A nanobody against an Hpt domain from Desulfobacterales

The surface that this nanobody covered was mostly helical, with a short loop at one edge. Acidic side chains clustered on one part of it, and beside them lay a hydrophobic patch rich in leucine, bordered by glycines and an asparagine. The surface belonged to an Hpt domain-containing protein from Desulfobacterales. Nothing here was made or tested in a laboratory, so all structures and binding outcomes are predictions.

The target sequence was: MDLKILADKLGLDLEDIKELLELYIETTTADLIELKGAIDAKDASLAHAKAHSIKGGSGNLGLDKMYELAKEIDDLARVNALDGLDNIAQVMQETFNSLVEEFEQSN

The starting nanobody was: QVQLVESGGGLVQPGGSLRLSCAASRSLSEFFITGWYRQAPGKERESVASHRLSGSIYYADSVKGRFTISRDNAKNTVYLQMNSLKPEDTAVYYCTTIEFSDFGVSWGQGTQVTVSS

Predicted starting complex, target first:
């Protein structure tokens, strides 16, 4: 991830972008844990709520891959279609881990 | 979405003071960053001062000791007290917020500050 591209898109300087990404990472770490728990428990309402939160934050930050994965889970959980969500959630977790690694190396 | 209305700009002589206000349409507790950016003619927009998530306050080096950010939670208003103003402080000043709920960034319309003799 190129922090300068994100800063330019949002009109923010690099220090504010770093603060924003730190909050996104902290919040999304917690949301992913709860999403996995909701999927394992077959709790569609909670899975929808957590996927929706990740989708919104990812979309506003222009994190396209995270957004698309979260949108897919959100759409399916909203209609109680939970089969196969664990596979999508695993890909999202791996995508997120790569994003965290990239952010930490550029700081 | 949040509406942000800046006021308090104007024309002032070097060494003068101005106080900017930014009235938000929602509670300031909904934002993890509230602050001020400015853009001078022909320059990139830059952060001036902000309340950060940590509870700390950030100031750009160029304004430290001269500018003070504050807030009134009851009025949903953020202030920027600008003292010892210099010609290089001439810019449009923008109020900025970043929401907790979805990380949305909002900007006010800006208020002009002109420091000239």
């Amino acid at each position: 991830m190129d922090l300068k591209i994100l800063a330019d898109k949002l009109g923010l300087d690099l220090e504010d972008i770093k603060e924003l990404l730190e909050l996104y990472i902290e919040t999304t770490t917690a949301d992913l844990i709860e999403l996995k728990g909701a999927i394992d428990a077959k709790d569609a309402s909670l899975a929808h709520a957590k996927a929706h939160s990740i989708k919104g934050g990812s979309g506003n930050l222009g994190l396209d891959k995270m957004y698309e994965l979260a949108k897919e889970i959100d759409d399916l959980a909203r209609v109680n279609a939970l089969d196969g969500l664990d596979n999508i959630a695993q890909v999202m977790q791996e995508t997120f881990n790569s994003l965290v690694e990239e952010f930490e190396q550029s700081n | 979405q949040v509406q942000l209305v800046e006021s308090g700009g104007g024309l002032v002589q070097p060494g003068g003071s101005l106080r900017l206000s930014c009235a938000a349409s929602r509670s300031l507790s909904e934002f993890f960053i509230t602050g001020w950016y400015r853009q001078a003619p022909g320059k990139e927009r830059e952060s001036v001062a902000s309340h950060r998530l940590s509870g700390s306050i950030y100031y750009a080096d160029s304004v430290k000791g001269r500018f003070t950010i504050s807030r009134d939670n009851a009025k949903n208003t953020v202030y920027l007290q600008m003292n010892s103003l210099k010609p290089e402080d001439t810019a449009v000043y923008y109020c900025t917020t970043i929401e907790f709920s979805d990380f949305g960034v909002s900007w006010g319309q800006g208020t002009q500050v002109t420091v000239s003799s």

Residues are numbered sequentially along each chain, without an antibody numbering scheme. At the start, binder R52 in CDR2 formed salt bridges with target D16 and E19. The binder's F32 in CDR1 and F100 and F103 in CDR3 lay on the hydrophobic patch, and its D102 hydrogen-bonded to target N60. Binder Y37, S47, V105 and W107 covered the target's loop, G11 to D13. Each mutant was built on and compared with the best design so far, called the baseline.

G104L, in CDR3, produced a large predicted gain. The glycine had only grazed target N60, whereas leucine rested against it, and binder I98 picked up a contact with target L12. The new side chain probably filled empty space, and replacing a flexible glycine may also have steadied the loop. This mutant became the baseline.

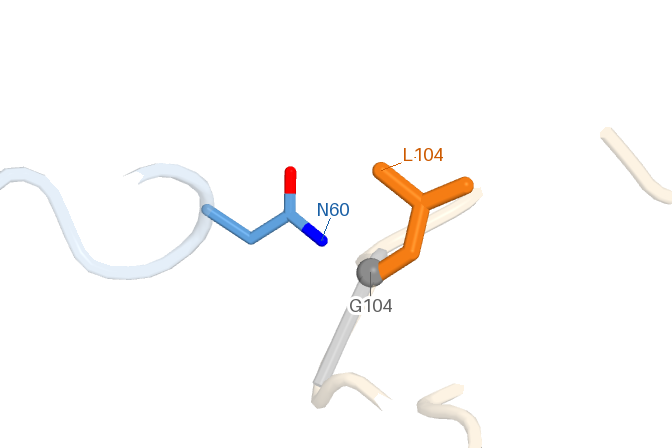
G104L is shown beside target N60, with the old side chain in gray, the new one in orange and the target's residues in blue. Here and below, any dashes link polar atoms that lie close in one sampled model; the text counts only contacts that most of the models share.

With R52W+S56R, both in CDR2, the modelled interface deteriorated sharply. Binder R52 had paired with target D16 and leaned on E19, while S56 had no lasting contact. The mutant could not be placed reliably on the target, so there were no new contacts to interpret. Losing the salt bridge was a plausible cause, but this pair could not separate the substitutions.

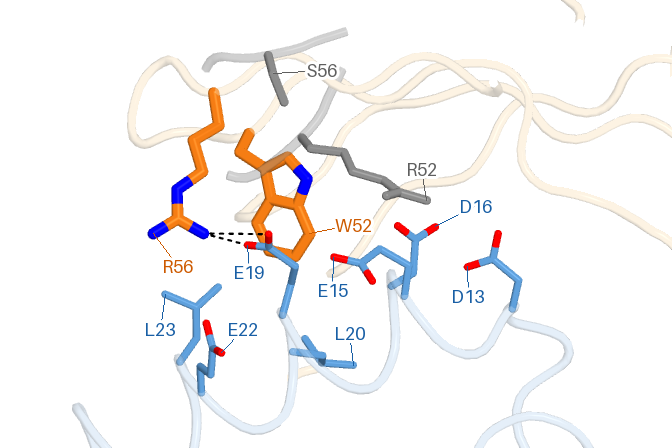
R52W+S56R is shown with target residues including D16, E19 and L23.

I98L+F103Y, in CDR3, ranked far lower. Leucine at 98 kept target L12 and added L20. Binder F103 had nestled among target L20, L23, Y24, T27, G57 and L61, and tyrosine retained all but T27. A hydroxyl is costly to bury without a hydrogen-bond partner, which may have mattered in this greasy pocket, although the altered shape at 98 could also have contributed.

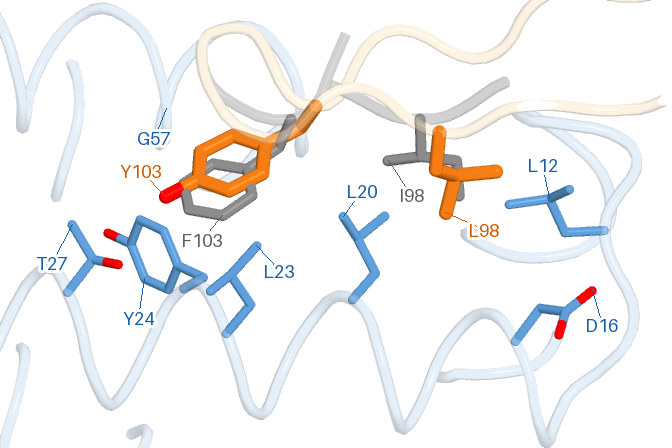
I98L+F103Y is shown with target residues including L12, L20, Y24 and T27.

S50T+D102L left the ranking about where it was. In CDR2, threonine at 50 brushed target D16 just as serine had. In CDR3, leucine at 102 gave up the side-chain hydrogen bond to target N60, kept the backbone one, and settled against target S53 and G56. The new packing may have offset the lost bond, or that bond may have been worth little. The baseline stayed.

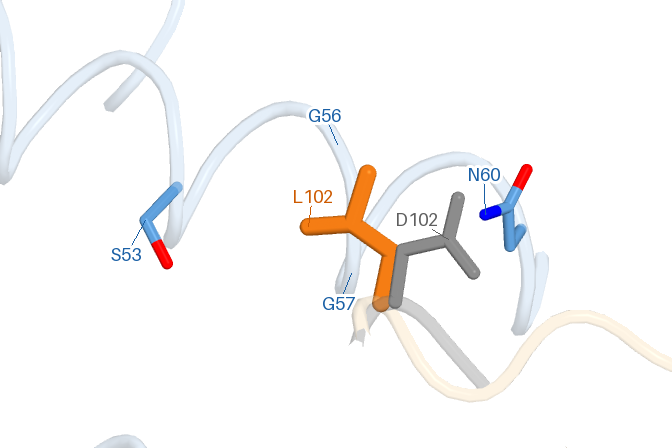
D102L is shown with target S53, G56, G57 and N60.

R52W on its own was expected to be a much weaker binder. The arginine's salt bridge to target D16 and its contact with E19 were at stake, and again no trustworthy complex emerged. This substitution was therefore sufficient for a loss like the one seen with S56R alongside. Tryptophan is bulky and neutral, a poor replacement for a flexible positive side chain facing carboxylates.

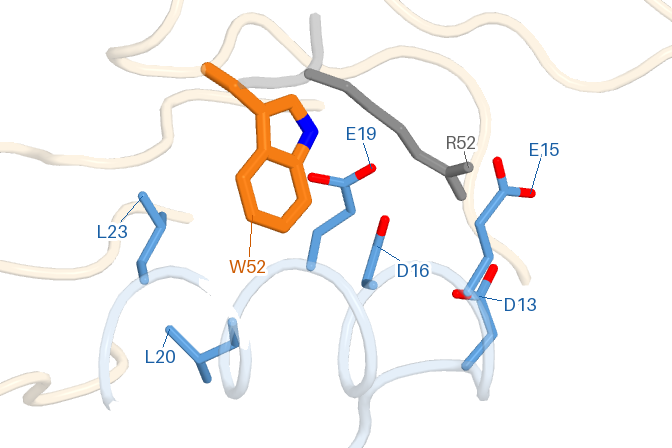
R52W is shown with target residues including D16 and E19.

A large predicted loss followed from I33N+F103A. Binder I33, in CDR1, had lain against target D16, and F103 had filled the hydrophobic pocket. The mutant's position on the target was left uncertain. Alanine would leave most of that pocket empty, making it the likelier culprit, but the polar substitution at 33 came with it.

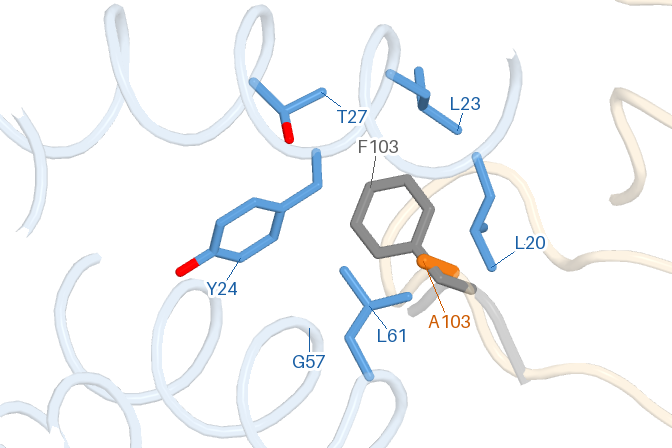
F103A is shown with target L20, L23, Y24, T27, G57 and L61.

Y58R+F100L ranked higher. In CDR2, tyrosine at 58 had hardly reached target D13, whereas arginine lay along E15 and formed a salt bridge with D16. In CDR3, leucine at 100 made only slight contact with target L23, where phenylalanine had sat firmly, and binder F32 gained a contact with target E19. Extra positive charge facing the acidic cluster was the natural explanation, though neither substitution was tried alone. Both joined G104L in the baseline.

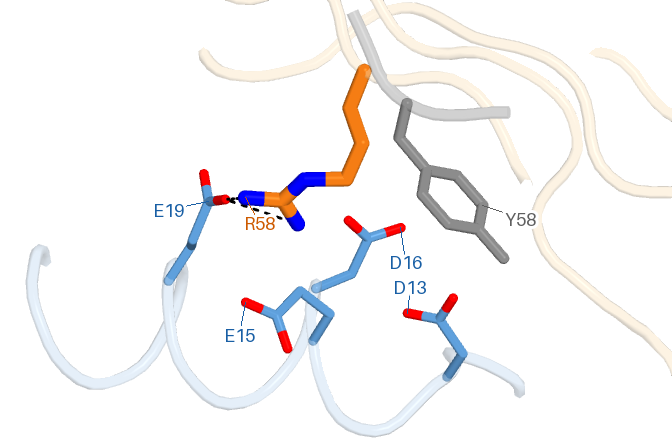
Y58R is shown with target D13, E15, D16 and E19.

The modelled interface deteriorated with F32L+S50E. Leucine at 32 kept target L23 but lost E19, and glutamate at 50 brought a negative charge close to target D16. Binder F103 also lost touch with target L20 and G57. Either charge repulsion or the loss of the broad aromatic ring could have loosened the fit.

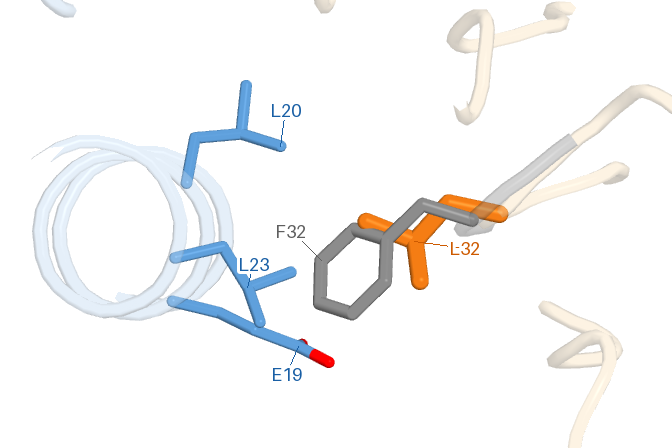
F32L is shown with target E19, L20 and L23.

R52W+R58K gave a predicted loss. Tryptophan at 52 lay against target E19 and L23, in place of the arginine's salt bridges to D16 and E19. Lysine at 58 bridged to both of those acids but left target E15. Binder D102 gained target G56, while F32 lost E19. The lysine may have partly covered for the missing charge at 52, since this tryptophan mutant could be placed on the target, but it did not restore the ranking.

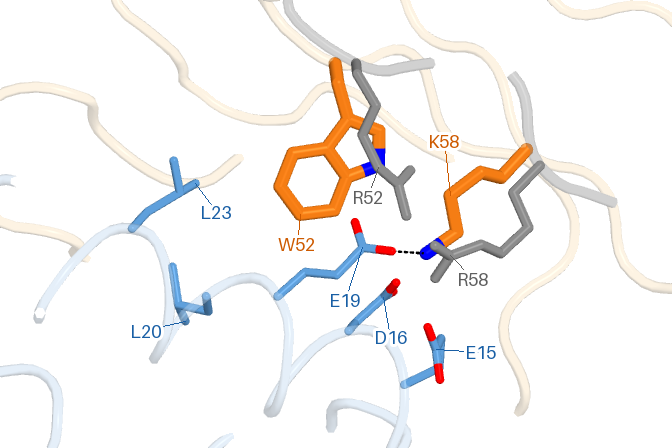
R52W+R58K is shown with target E15, D16, E19, L20 and L23.

R52F+D102T was expected to bind more weakly. Phenylalanine at 52 touched target E19 but could form no salt bridges, and threonine at 102 held target N60 through the backbone alone. A new hydrogen bond from binder S50 to target D16 and closer contact between binder L100 and target L23 did not compensate. Given the earlier result with R52W alone, the missing arginine was the main suspect.

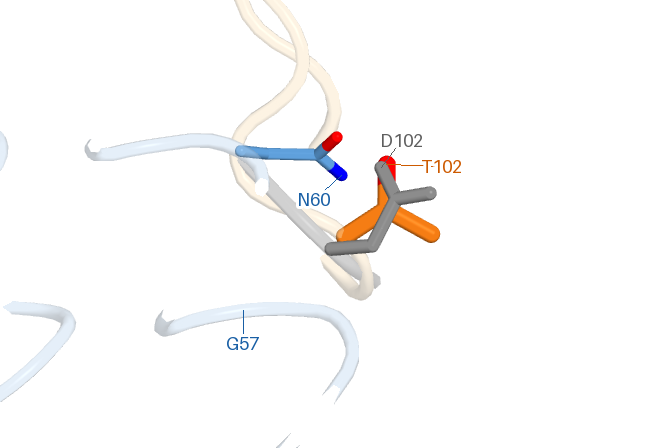
D102T is shown with target G57 and N60.

R58G+I98F ranked far below the baseline. Glycine at 58 abandoned the contact with target E15 and the salt bridge to D16. Phenylalanine at 98 kept target L12 and L20 and also reached D16, while target E19 lost binder F32 and gained I33. Removing a charge partner while pushing a nonpolar ring toward the same aspartate may have been doubly costly, but the shares could not be assigned.

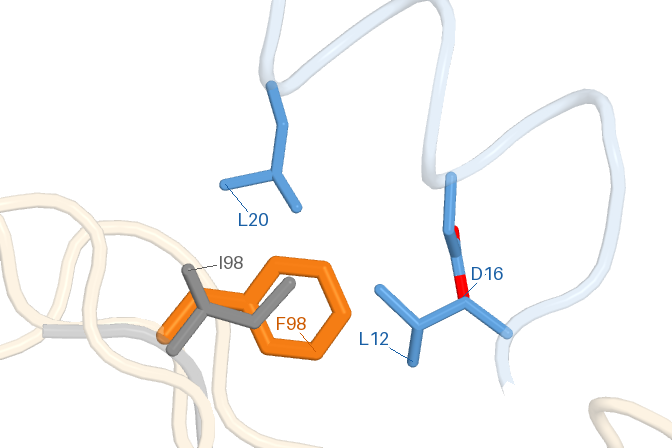
I98F is shown with target L12, D16 and L20.

For F103I+V105L, in CDR3, the predicted loss was large. Isoleucine at 103 stayed in the pocket but fell short of target T27, and leucine at 105 touched target L12 as valine had. Around them, binder I98 lost target L12, D102 lost its side-chain hydrogen bond to N60, and W107 lost G11. That spread suggested a shift of the whole loop, so hydrophobic character alone did not seem enough at these positions.

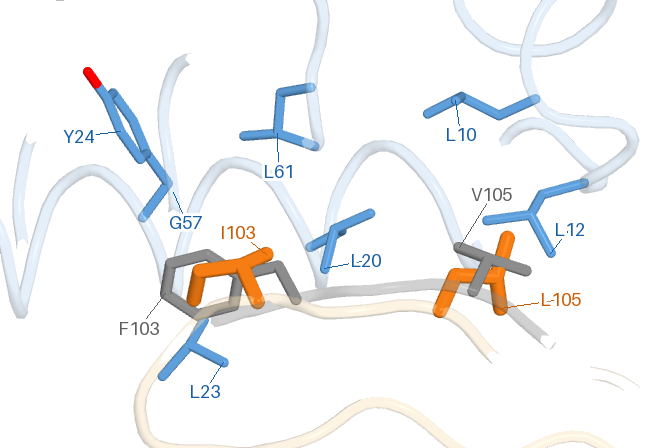
F103I+V105L is shown with target residues including L12, L20, L23 and Y24.

I33L+D102T made no appreciable difference to the ranking. Leucine at 33 met target D16 more lightly than isoleucine had, threonine at 102 kept only the backbone bond to target N60, and binder L100 moved closer to target L23. This supported the idea that the aspartate side chain at 102 was dispensable, and pointed further toward R52F as the cause of that earlier loss. The baseline was retained.

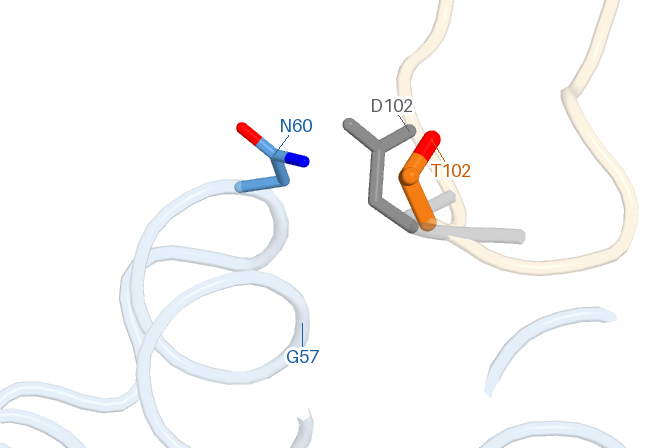
D102T is shown with target G57 and N60.

With L53V+S56R, both in CDR2, the modelled interface improved. Neither leucine nor valine at 53 made lasting contact with the target. At 56, arginine formed a salt bridge with target E19 where serine had made no steady contact, so it probably supplied the gain, although an indirect effect of valine remained possible. The same arginine had been part of a large loss when paired with R52W, a reminder that one substitution can hide the value of another. Both substitutions entered the baseline.

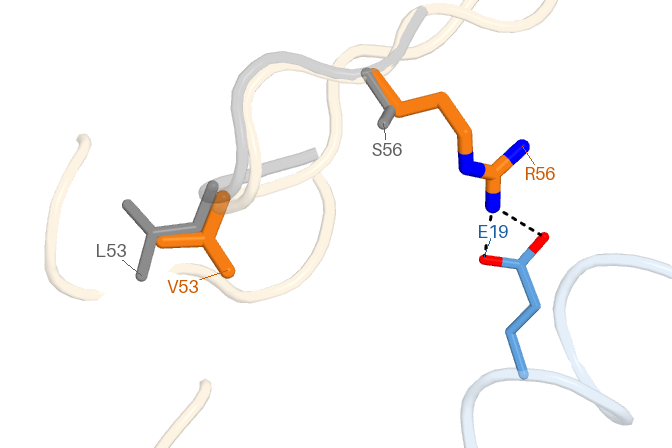
L53V+S56R is shown with target E19.

L100R, in CDR3, ranked lower. Leucine had skimmed target L23, and arginine found no stable partner. In CDR1, binder F32 lost target E19 and L20, and I33 lost D16. Positive charge seemed useful only where it could reach an acid, and beside the hydrophobic patch it apparently disturbed the neighboring loop.

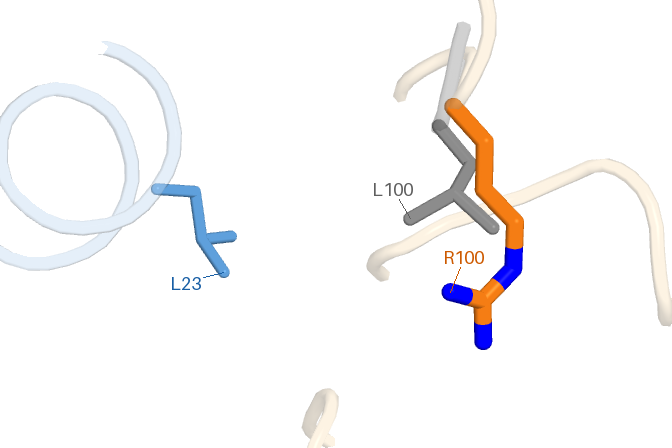
L100R is shown with target L23.

F32L alone was expected to be a weaker binder. Phenylalanine had spanned target E19, L20 and L23, while leucine reached only the leucines. The broader ring seemed better suited to the boundary between the acidic and hydrophobic surfaces. The result also suggested that S50E need not have been solely responsible for the earlier loss.

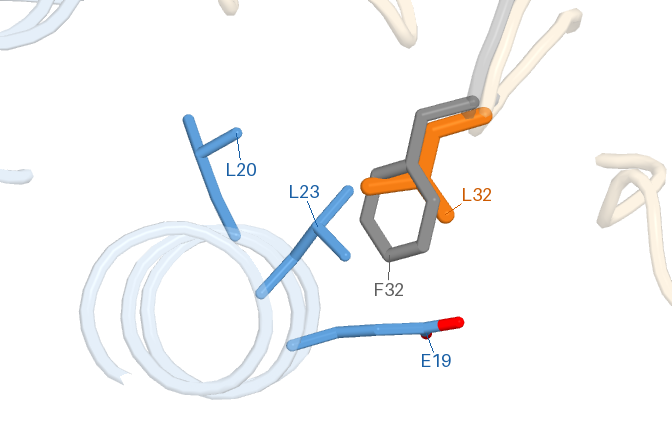
F32L is shown with target E19, L20 and L23.

R52W+R58K, on this newer baseline, brought a large predicted loss. Tryptophan again traded the salt bridges at 52 for contact with target E19 and L23. Arginine at 58 had by now been bridging target D13 and D16 and touching E15, whereas lysine bridged D16 and E19. Binder D102 gained target G56, but F32 lost E19 and L20, and I33 lost D16. The drop may have been steeper than before because there was a fuller network to disrupt.

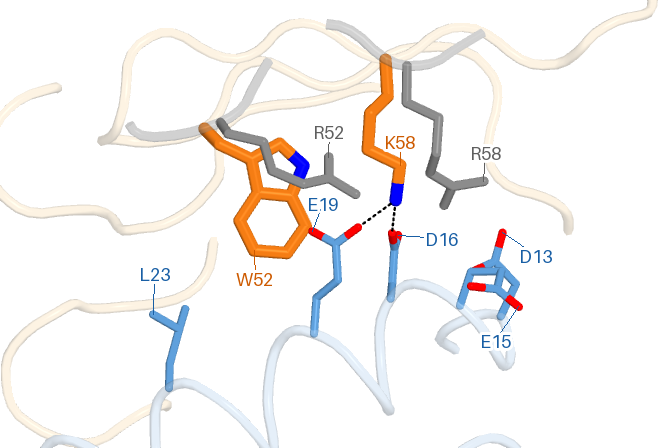
R52W+R58K is shown with target D13, E15, D16, E19 and L23.

The best design overall carried L53V+S56R+Y58R+F100L+G104L. It ranked far higher than the start, and its interface was predicted with confidence.

Its sequence was: QVQLVESGGGLVQPGGSLRLSCAASRSLSEFFITGWYRQAPGKERESVASHRVSGRIRYADSVKGRFTISRDNAKNTVYLQMNSLKPEDTAVYYCTTIELSDFLVSWGQGTQVTVSS

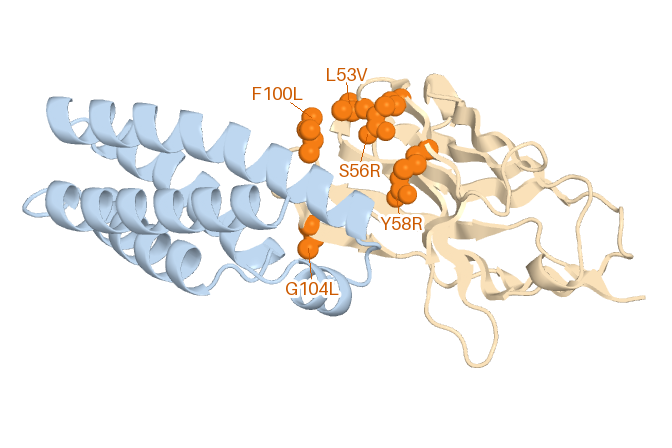
The final complex is shown with the target in pale blue, the binder in pale orange and the side chains that differ from the start as orange spheres.

Taken together, the predictions favored a binder that matched each part of this surface. Facing target D13, D16 and E19, they favored arginines at binder positions 52, 56 and 58, with the clearest evidence at 52. Over the hydrophobic patch they favored phenylalanine at 103 in the pocket and at 32 on the rim, with leucine at 104 against target N60. Binder I98 and V105, with framework Y37 and W107, covered target L12, although their individual contributions were not isolated. Position 102 tolerated different side chains while its backbone bond to target N60 persisted.

The predictions argued against an aromatic residue at 52, leucine at 32 and arginine at 100. Less directly, because the evidence came from paired substitutions, they also disfavored an acid at 50 near target D16, removing the charge at 58, and reshaping the hydrophobic side chains at 98, 103 and 105.